User: The surface in question is an exposed edge strand, mostly greasy, with loops on either side that mix oily and polar residues. It belongs to the FecR protein domain-containing protein from an unclassified Acidobacteriota, and a 73-residue minibinder lies across it. These are the two starting sequences.

Target: MLQEGGDMSSLVLMLMLQLPTTQFLVSTKAGLVNYVQGAATVKAATSVPAGKVIGTGPGGAVEILLNPGSYLRMGENSKVVLDRVELYDIAVRILEGSAIIEANGFNKDLPLQVATGDLKMEIIKDGVYLFADGKVVVVDGRIRDASNGGLIYGKGNEISNDQGYRARKVKTFTTGLELWSQKRDAEISRANLNVAKSLQQNPNVPIGSLLDVWLWYPAFGSFIYMPGARYRSPYGYRYQAAGEVYSSGSGGFSAASGGEGGRSNANSGGGFSNASSGGGGGGVSAGPVGGGAPSAPSIPSSGSHSTPVAP

Starting binder: MLEEKPYVPGESNALNLRVYLPGGRYVDVELFENGLNFILLTEDVPFITAEDEKIIQEAIENKKKQHPDFFKK

Structure prediction before any mutation:
């Protein structure tokens, strides 16, 4: 009975009805299919094996989780491959059509690797990157072209190599894919804020288990992002970490207005509040310290050692 | 876990439990004294089914019976 797209919806609804409000379903896994709309070769709540081609048809859309805080969002009529899907070793090829990567929280010393056509790109800053069959647009952020001497391109640049190498400034136009990507981030941000607000009413919540993770959100039937520290996404939407007091902007103003100016260059990307300048390298790993400098906390193991069960 | 974590405000002690599922799969579960449970997905378990959840809940219940004083508050 799990045939057709409705079968995946039925499975998700069944799990939403079964999970008690005292249970949290948590993941740090990359390669999980988080949302599917229309024609697609994958189903939500499944894992994508390395090397498998993922496809969308007309009207199709797929959101795949990368590192916590980063997403691959495929537009219609597209084909991609996840060559590597390990938390600190992610490589994606865009074979056909279009996709957006919203990048946040990855280790800047281990950039997200993305290829399309003859272009081999390394995402080196939090941001939004559009890949459309042999072309790359930096909607926001900074990308390094490993296939052309390591040249670095910032916001507003389009790079292509289909008729000779070209880099030029373009004005970003809103497409259906870009609108959908922004809507997904807004929805995930709202869910994060709802969870963070609910958690502040329970002072005994074990916040260490909810830092820099994917958290199952039953009302959506998908995972949402719980950061290691509050931040503002590349689309401008706010996120709060578990255990932080919800601030309707003003708490961020007194410390984080200075925090925007006090944000280190190592964490200059992303919408992080200044609450320890996470961001880089799962920078949400406990000390959200950003940035372009080596993810200072390159302590990815700290979150991963909740640890074998003692006999 | 062989050692308790140092106290951190907003954190509670946890009992850790690995729950084995059919097909050699497993999840890790953290049980907290306040009644919250964290189910940590693993490589071979990208999500849980209703049957997986039943097995997990039985394992949690058994673990709680083994540690009655841990959950008194």
């Amino acid at each position: 009975m799990l045939q057709e797209g409705g079968d995946m919806s039925s499975l998700v609804l069944m799990l939403m009805l079964q999970l008690p409000t005292t249970q949290f379903l948590v993941s740090t896994k990359a390669g999980l299919v988080n949302y599917v709309q229309g024609a697609a070769t994958v189903k939500a709540a499944t894992s994508v094996p390395a090397g498998k081609v993922i496809g969308t048809g007309p009207g199709g859309a797929v959101e795949i989780l990368l590192n916590p805080g980063s997403y691959l969002r495929m537009g219609e009529n597209s084909k991609v491959v996840l060559d590597r899907v390990e938390l600190y070793d992610i490589a994606v090829r865009i074979l056909e059509g279009s996709a957006i990567i919203e990048a946040n929280g990855f280790n800047k010393d281990l950039p997200l690797q993305v290829a399309t056509g003859d272009l081999k790109m390394e995402i080196i800053k939090d941001g939004v990157y559009l890949f459309a069959d042999g072309k790359v647009v930096v909607v926001d952020g900074r990308i390094r072209d490993a296939s052309n001497g390591g040249l670095i391109y910032g916001k507003g640049n389009e790079i292509s190599n289909d008729q000779g190498y070209r880099a030029r400034k373009v004005k970003t136009f809103t497409t259906g894919l870009e609108l959908w990507s922004q809507k997904r981030d807004a929805e995930i941000s709202r869910a994060n804020l709802n969870v963070a607000k609910s958690l502040q009413q329970n002072p005994n919540v074990p916040i260490g288990s909810l830092l820099d993770v994917w958290l199952w959100y039953p009302a959506f039937g998908s995972f949402i992002y719980m950061p290691g520290a509050r931040y503002r996404s590349p689309y401008g939407y706010r996120y709060q970490a578990a255990g932080e007091v919800y601030s309707s902007g003003s708490g961020g103003f007194s410390a984080a207005s200075g925090g925007e100016g006090g944000r280190s260059n190592a964490n200059s990307g992303g919408g992080f509040s200044n609450a320890s300048s996470g961001g880089g390298g799962g920078g949400v790993s406990a000390g959200p310290v950003g940035g372009g400098a080596p993810s200072a906390p390159s302590i990815p193991s700290s979150g991963s050692h909740s640890t074998p069960v003692a006999p | 876990m062989l050692e308790e974590k140092p106290y951190v405000p907003g954190e509670s002690n946890a009992l850790n439990l690995r729950v084995y599922l059919p097909g050699g799969r497993y999840v890790d579960v953290e049980l907290f004294e306040n009644g919250l449970n964290f189910i940590l997905l693993t490589e071979d378990v990208p999500f849980i089914t209703a049957e997986d959840e039943k097995i997990i809940q039985e394992a949690i219940e058994n673990k709680k019976k083994q540690h009655p004083d841990f959950f008194k508050k």

How does the binder hold on, and how far can the answers be trusted?

Reply: The binder's strand 3 pairs with the target strand Q23 to S27. Binder N37 and I39 make backbone hydrogen bonds there, while F38 reaches F24 and the loop residues P206, S209 and L210. Binder F47 sits in a loop against the target's A45, W216 and F223. All of this is prediction: the complexes are modelled, the effect of each change on binding is computed from those models, and nothing here is measured.

User: Take the mutant F38Y/E53Q. Binder F38 packs against the target's F24, P206, S209 and L210, and E53, on helix 1, only grazes L19. What happens?

Reply: The modelled interface deteriorates, so the starting design remains the reference. The model finds no placement it trusts, so new contacts can't be read. Tyrosine adds a polar hydroxyl to a ring in mostly greasy surroundings, which may be part of the trouble, but E53Q changes too.

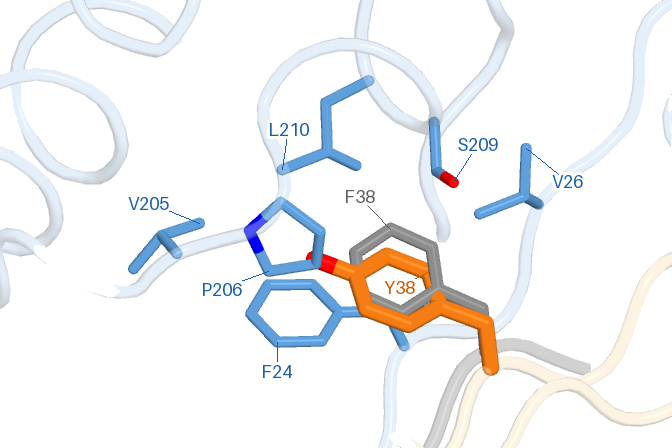
F38Y laid onto the starting design's pose, with the old side chain gray, the new one orange, and the target's F24, V26, V205, P206, S209 and L210 blue. Dashes in these pictures mark polar contacts in a single prediction; the text counts only contacts that most of the models share.

User: And G10D/R18M? G10 is in a loop and R18 on strand 1, and neither has a lasting contact with the target.

Reply: This pair also makes the modelled interface worse, and the reference is unchanged. The binder's position is again uncertain. One replacement adds a negative charge and the other removes a positive one, but with no contacts at either site, the cause stays open.

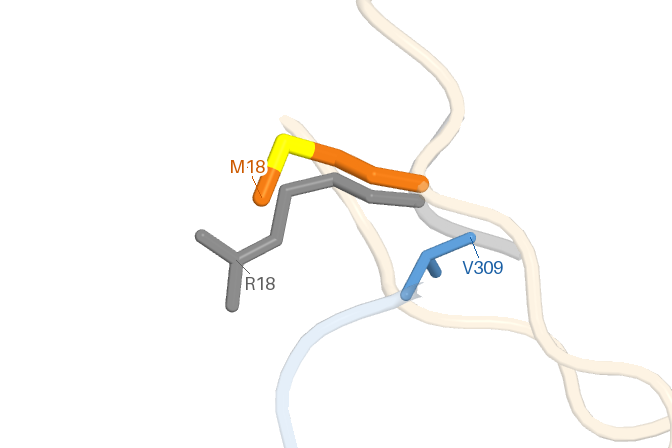
R18M laid onto the starting design's pose, near the target's V309.

User: Now the single replacement P46I. P46 is in the loop after strand 3 and rests on the target's S47. Does isoleucine suit that spot?

Reply: Not by this prediction: the modelled interface deteriorates, and proline stays in the reference. No reliable arrangement emerges for I46. Isoleucine is greasy too, so lost oiliness is an unlikely cause; losing proline's rigidity in the loop is a possible one.

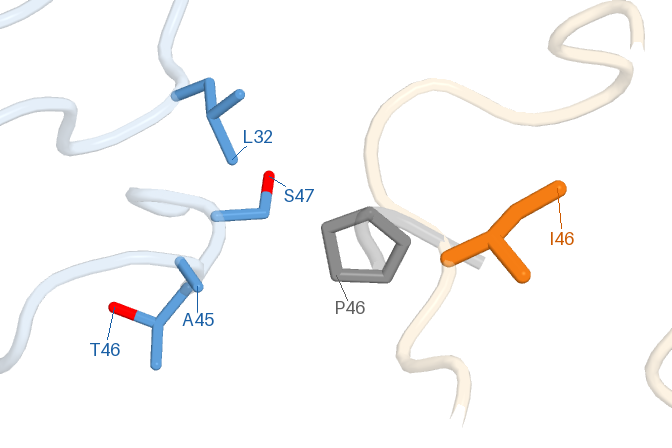
P46I laid onto the starting design's pose, beside the target's L32, A45, T46 and S47.

User: What about N37P/E53W? N37's backbone bonds with T22 and F24, and its side chain packs on Q23. E53 has only its slight touch on L19.

Reply: The result is a deterioration of the modelled interface, and the reference stands. The model is unsure where this mutant sits. Proline lacks the backbone hydrogen that strand pairing uses, so N37P probably disturbs the pairing with the target. What tryptophan does at 53 can't be separated from that.

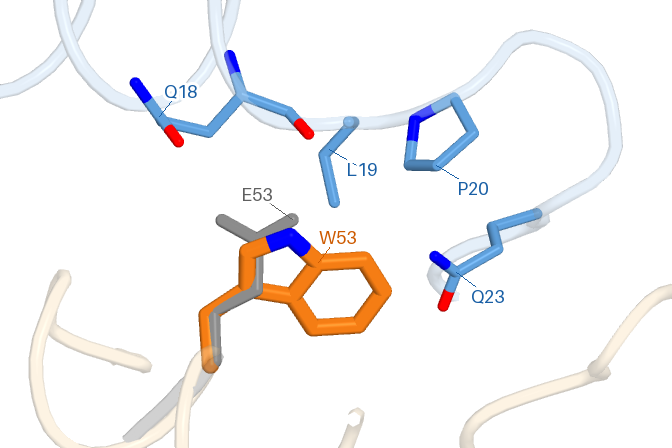
E53W laid onto the starting design's pose, near the target's Q18, L19, P20 and Q23.

User: Back to F38, this time F38S alone. The phenylalanine still covers F24, P206, S209 and L210. Can a small polar residue replace it?

Reply: The prediction says no. The modelled interface deteriorates, and F38 is kept. No dependable placement is found. Serine is much smaller and has no ring, so it likely leaves the greasy patch around F24 and L210 poorly covered.

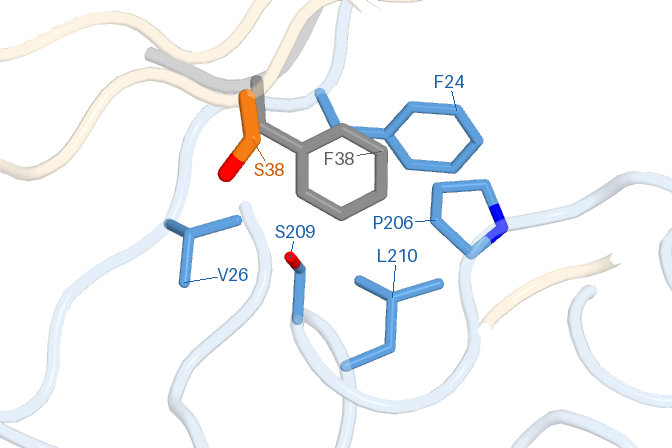
F38S laid onto the starting design's pose, with the target's F24, V26, P206, S209 and L210.

User: Then N37Y/F38Y, two tyrosines side by side. N37 brings its backbone bonds to T22 and F24 and its packing on Q23; F38 brings the contacts already described.

Reply: Here too the modelled interface deteriorates, leaving the reference as it was. The model can't place the mutant with confidence. F38Y also appears in the other losing pair, so it is a plausible contributor, but N37Y is never isolated.

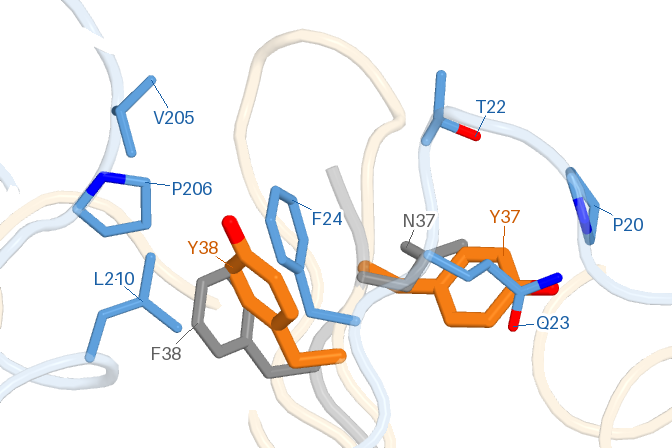
N37Y and F38Y laid onto the starting design's pose, with the target's P20, T22, Q23, F24, V205, P206 and L210.

User: Consider L40W. L40 is on strand 3 and packs on the target's V26 alone. Is there room for something as large as tryptophan?

Reply: There is, in the model: the interface improves greatly, and L40W becomes the reference. W40 still covers V26 and now also reaches S209, V213 and H305. The binder shifts a little, and its I48 gains packing on L25. The likely reason is size, since a broad aromatic side chain can cover more of this surface than leucine.

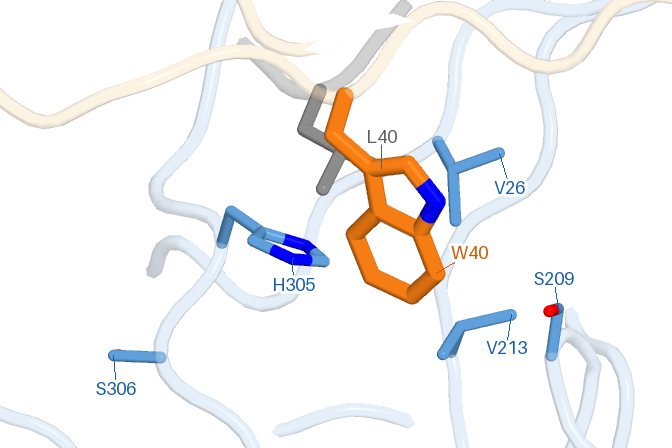
L40W in the modelled complex, with the target's V26, S209, V213, H305 and S306.

User: With W40 in place, try T42V/Q57E. T42 is in a loop, away from the target. Q57, on helix 1, has a hydrogen bond to Q23.

Reply: The modelled interface deteriorates sharply, so neither replacement is carried forward. V42 still touches nothing, while E57 only brushes Q23 and its hydrogen bond is gone. F47 and I48 also lose their packing on L25 as the binder shifts. Swapping a neutral amide for a negative charge may suit Q23 less well, though the two replacements aren't tested apart.

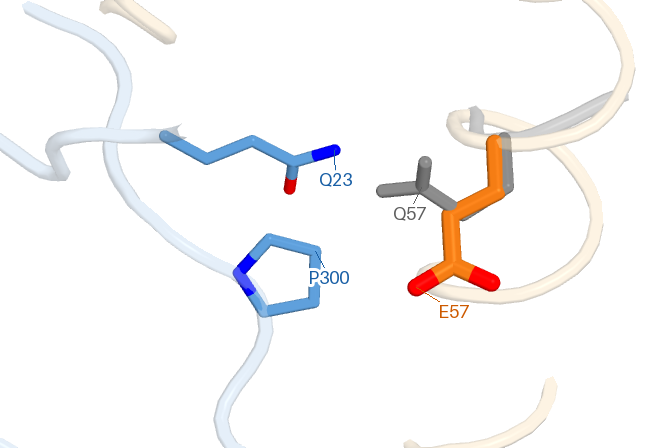
Q57E, with the old binder laid onto the new pose, near the target's Q23 and P300.

User: What does G35Q/F47L do? G35, on strand 3, lightly touches T22. In this reference, F47 packs on L25, A45, W216 and F223.

Reply: It makes the modelled interface worse, and the reference holds. Q35 touches T22 as lightly as glycine did. L47 keeps A45, W216 and F223 but loses L25. Leucine is smaller and lacks the ring, which could explain the lost contact, though G35Q may also matter.

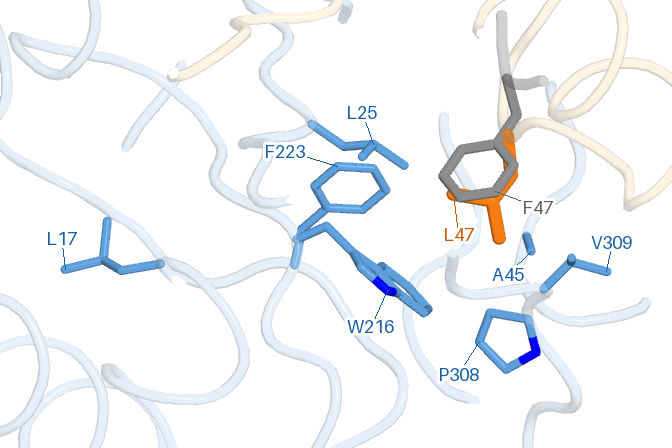
F47L in the modelled complex, with the target's L17, L25, A45, W216, F223, P308 and V309.

User: Next, Y20I/E43D. Y20 is on strand 1 with no lasting target contact. E43 is in a loop, close to the target's E86, which carries the same charge. Does shortening the acid help?

Reply: The pair does: the modelled interface improves, and both replacements join the reference. D43 now forms a salt bridge with the target's K29, while I20 still touches nothing. Trading a like-charge neighbour for an opposite one is a likely benefit, but Y20I could contribute through the binder's own fold.

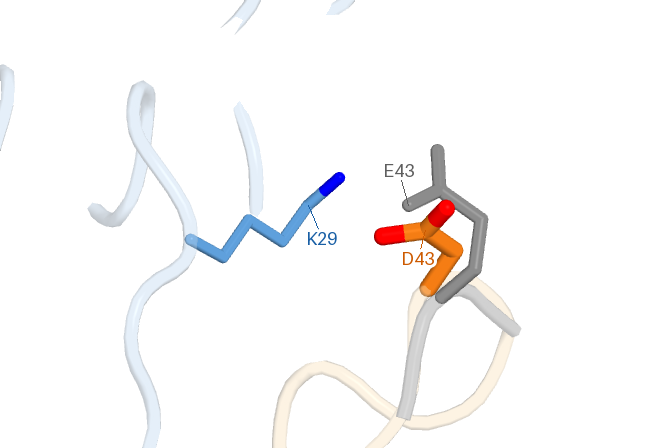
E43D, with the old binder laid onto the new pose, near the target's K29.

User: On that new reference, S12P/E30S. S12 is a loop residue without a steady contact, and E30, on strand 2, hydrogen-bonds to S209.

Reply: The modelled interface deteriorates, and S12 and E30 stay. S30 touches nothing, so the bond to S209 is lost. N34 gains packing on N202, and W40 exchanges V213 for L210. Serine is probably too short to replace glutamate's reach, though S12P is also present.

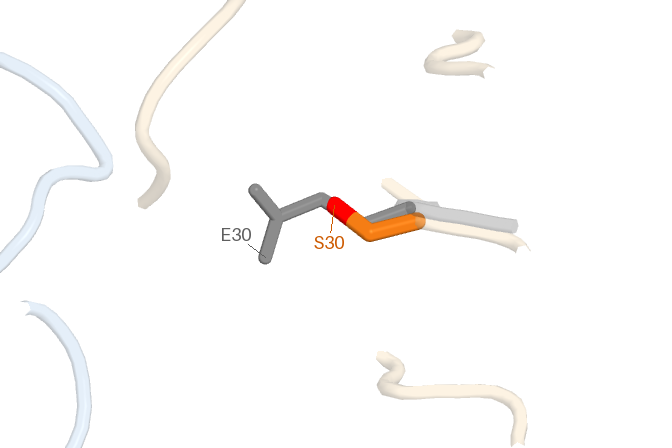
E30S, with the old binder laid onto the new pose and no target residue close enough to be drawn.

User: And G10S/E53K? G10 remains clear of the target, and E53 now lightly touches Q23. Could a lysine find a partner?

Reply: It finds one, yet the modelled interface deteriorates badly and the reference is kept. K53 packs on L211 and hydrogen-bonds to N265, but the binder sits differently as a whole. Reversing the charge at 53 may favour that other placement. New contacts do not make up for it in the prediction.

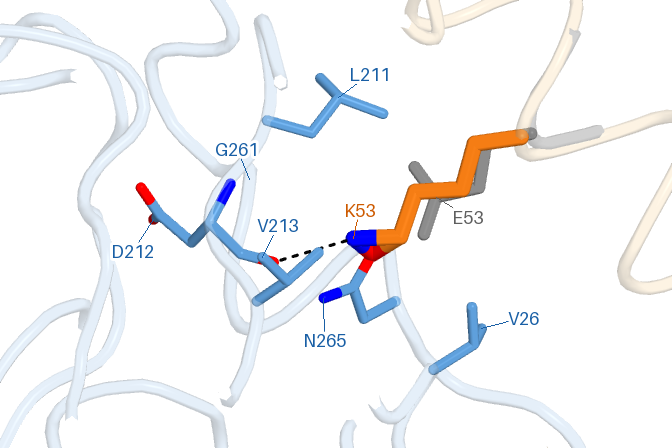
E53K, with the old binder laid onto the new pose, near the target's V26, L211, D212, V213, G261 and N265.

User: How about I48P by itself? I48 is in the loop beside F47 and packs on L25.

Reply: Alone, it worsens the modelled interface, so I48 stays in the reference. P48 hardly reaches L25, and the binder settles in a different position. Proline's smaller greasy surface may be one reason.

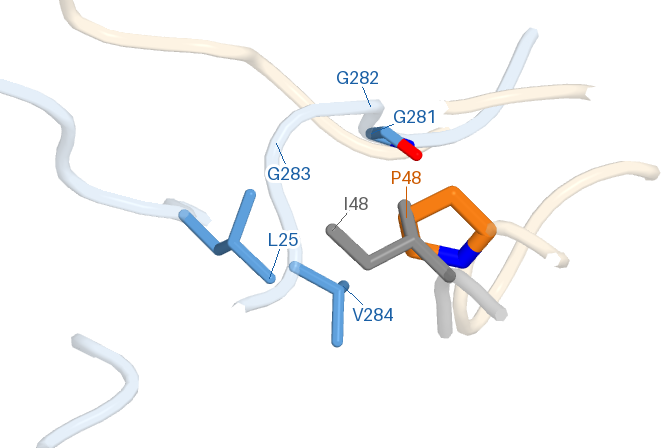
I48P in the modelled complex, with the target's L25, G281, G282, G283 and V284.

User: Does the same replacement fare differently in N37V/I48P? N37 still has its backbone bonds to T22 and F24 and its packing on Q23, and I48 its packing on L25.

Reply: It does: the modelled interface improves, and this pair becomes the reference. V37 keeps the backbone bonds and the contact with Q23, P48 packs on L17 and L25, G35 gains a backbone hydrogen bond to T22, and F47 gains L17. Valine can keep the pairing because those bonds come from the backbone. Since I48P fails alone, its value seems to depend on V37, which is itself untested alone.

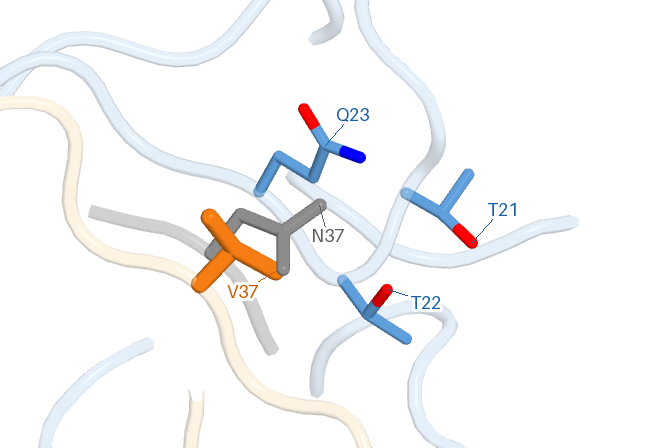
N37V in the modelled complex, with the target's T21, T22 and Q23.

User: From there, F38I/F47K. F38 now packs on F24, V26 and L210, and F47 on M16, L17, L25, A45, W216 and F223.

Reply: The modelled interface deteriorates sharply, and both phenylalanines are retained. I38 keeps only F24, and K47 only A45 and W216. P48 loses L17 and L25, and G35 loses its bond to T22. A charged lysine suits this greasy pocket poorly, and isoleucine lacks the ring, but their shares can't be divided.

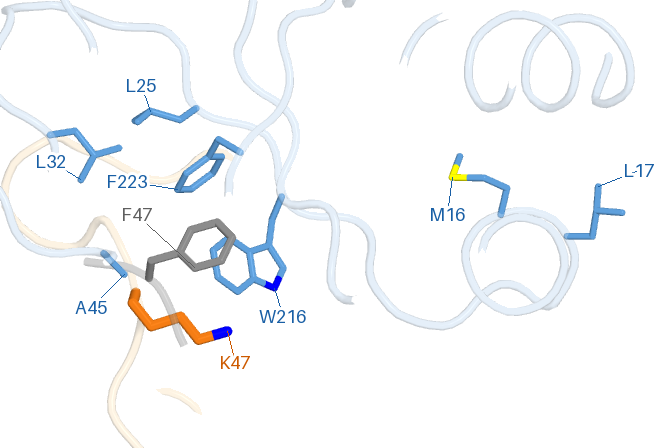
F47K in the modelled complex, with the target's M16, L17, L25, L32, A45, W216 and F223.

User: Which design stands as the overall best?

Reply: The one carrying L40W, Y20I/E43D and N37V/I48P. Its interface is modelled with confidence and is predicted to be far better than the starting one.

Final binder: MLEEKPYVPGESNALNLRVILPGGRYVDVELFENGLVFIWLTDDVPFPTAEDEKIIQEAIENKKKQHPDFFKK

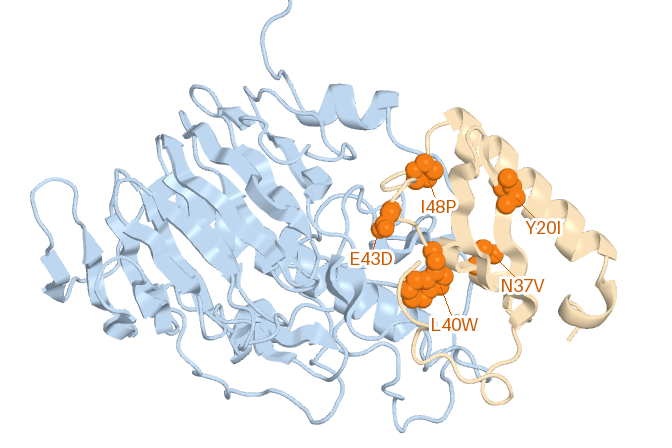
The whole final complex, with the target pale blue, the binder pale orange, and the side chains that differ from the start shown as orange spheres.

User: So what does this target want from a binder?

Reply: The predictions favor a strand that pairs with T22, F24 and V26 through binder positions 35, 37 and 39. At 37, valine works alongside P48; proline is best avoided there, although it was tried only with E53W. Position 38 needs phenylalanine: serine alone fails, and tyrosine and isoleucine fail in combinations. Position 40 wants a large aromatic, and tryptophan over V26, S209 and V213 is the clearest single gain.

At 47, a phenylalanine suits the greasy pocket of L17, L25, W216 and F223; leucine and especially lysine look poor, each tested with a partner. An aspartate at 43 can pair with K29, and a glutamate at 30 can reach S209. Keeping Q57 for Q23 and E53 near L17 and L19 is the safer choice, though every change there came with another. Proline at 46 is favored over isoleucine, while proline at 48 is favored only together with V37. Above all, a new contact is worth little if gaining it moves the binder off this strand.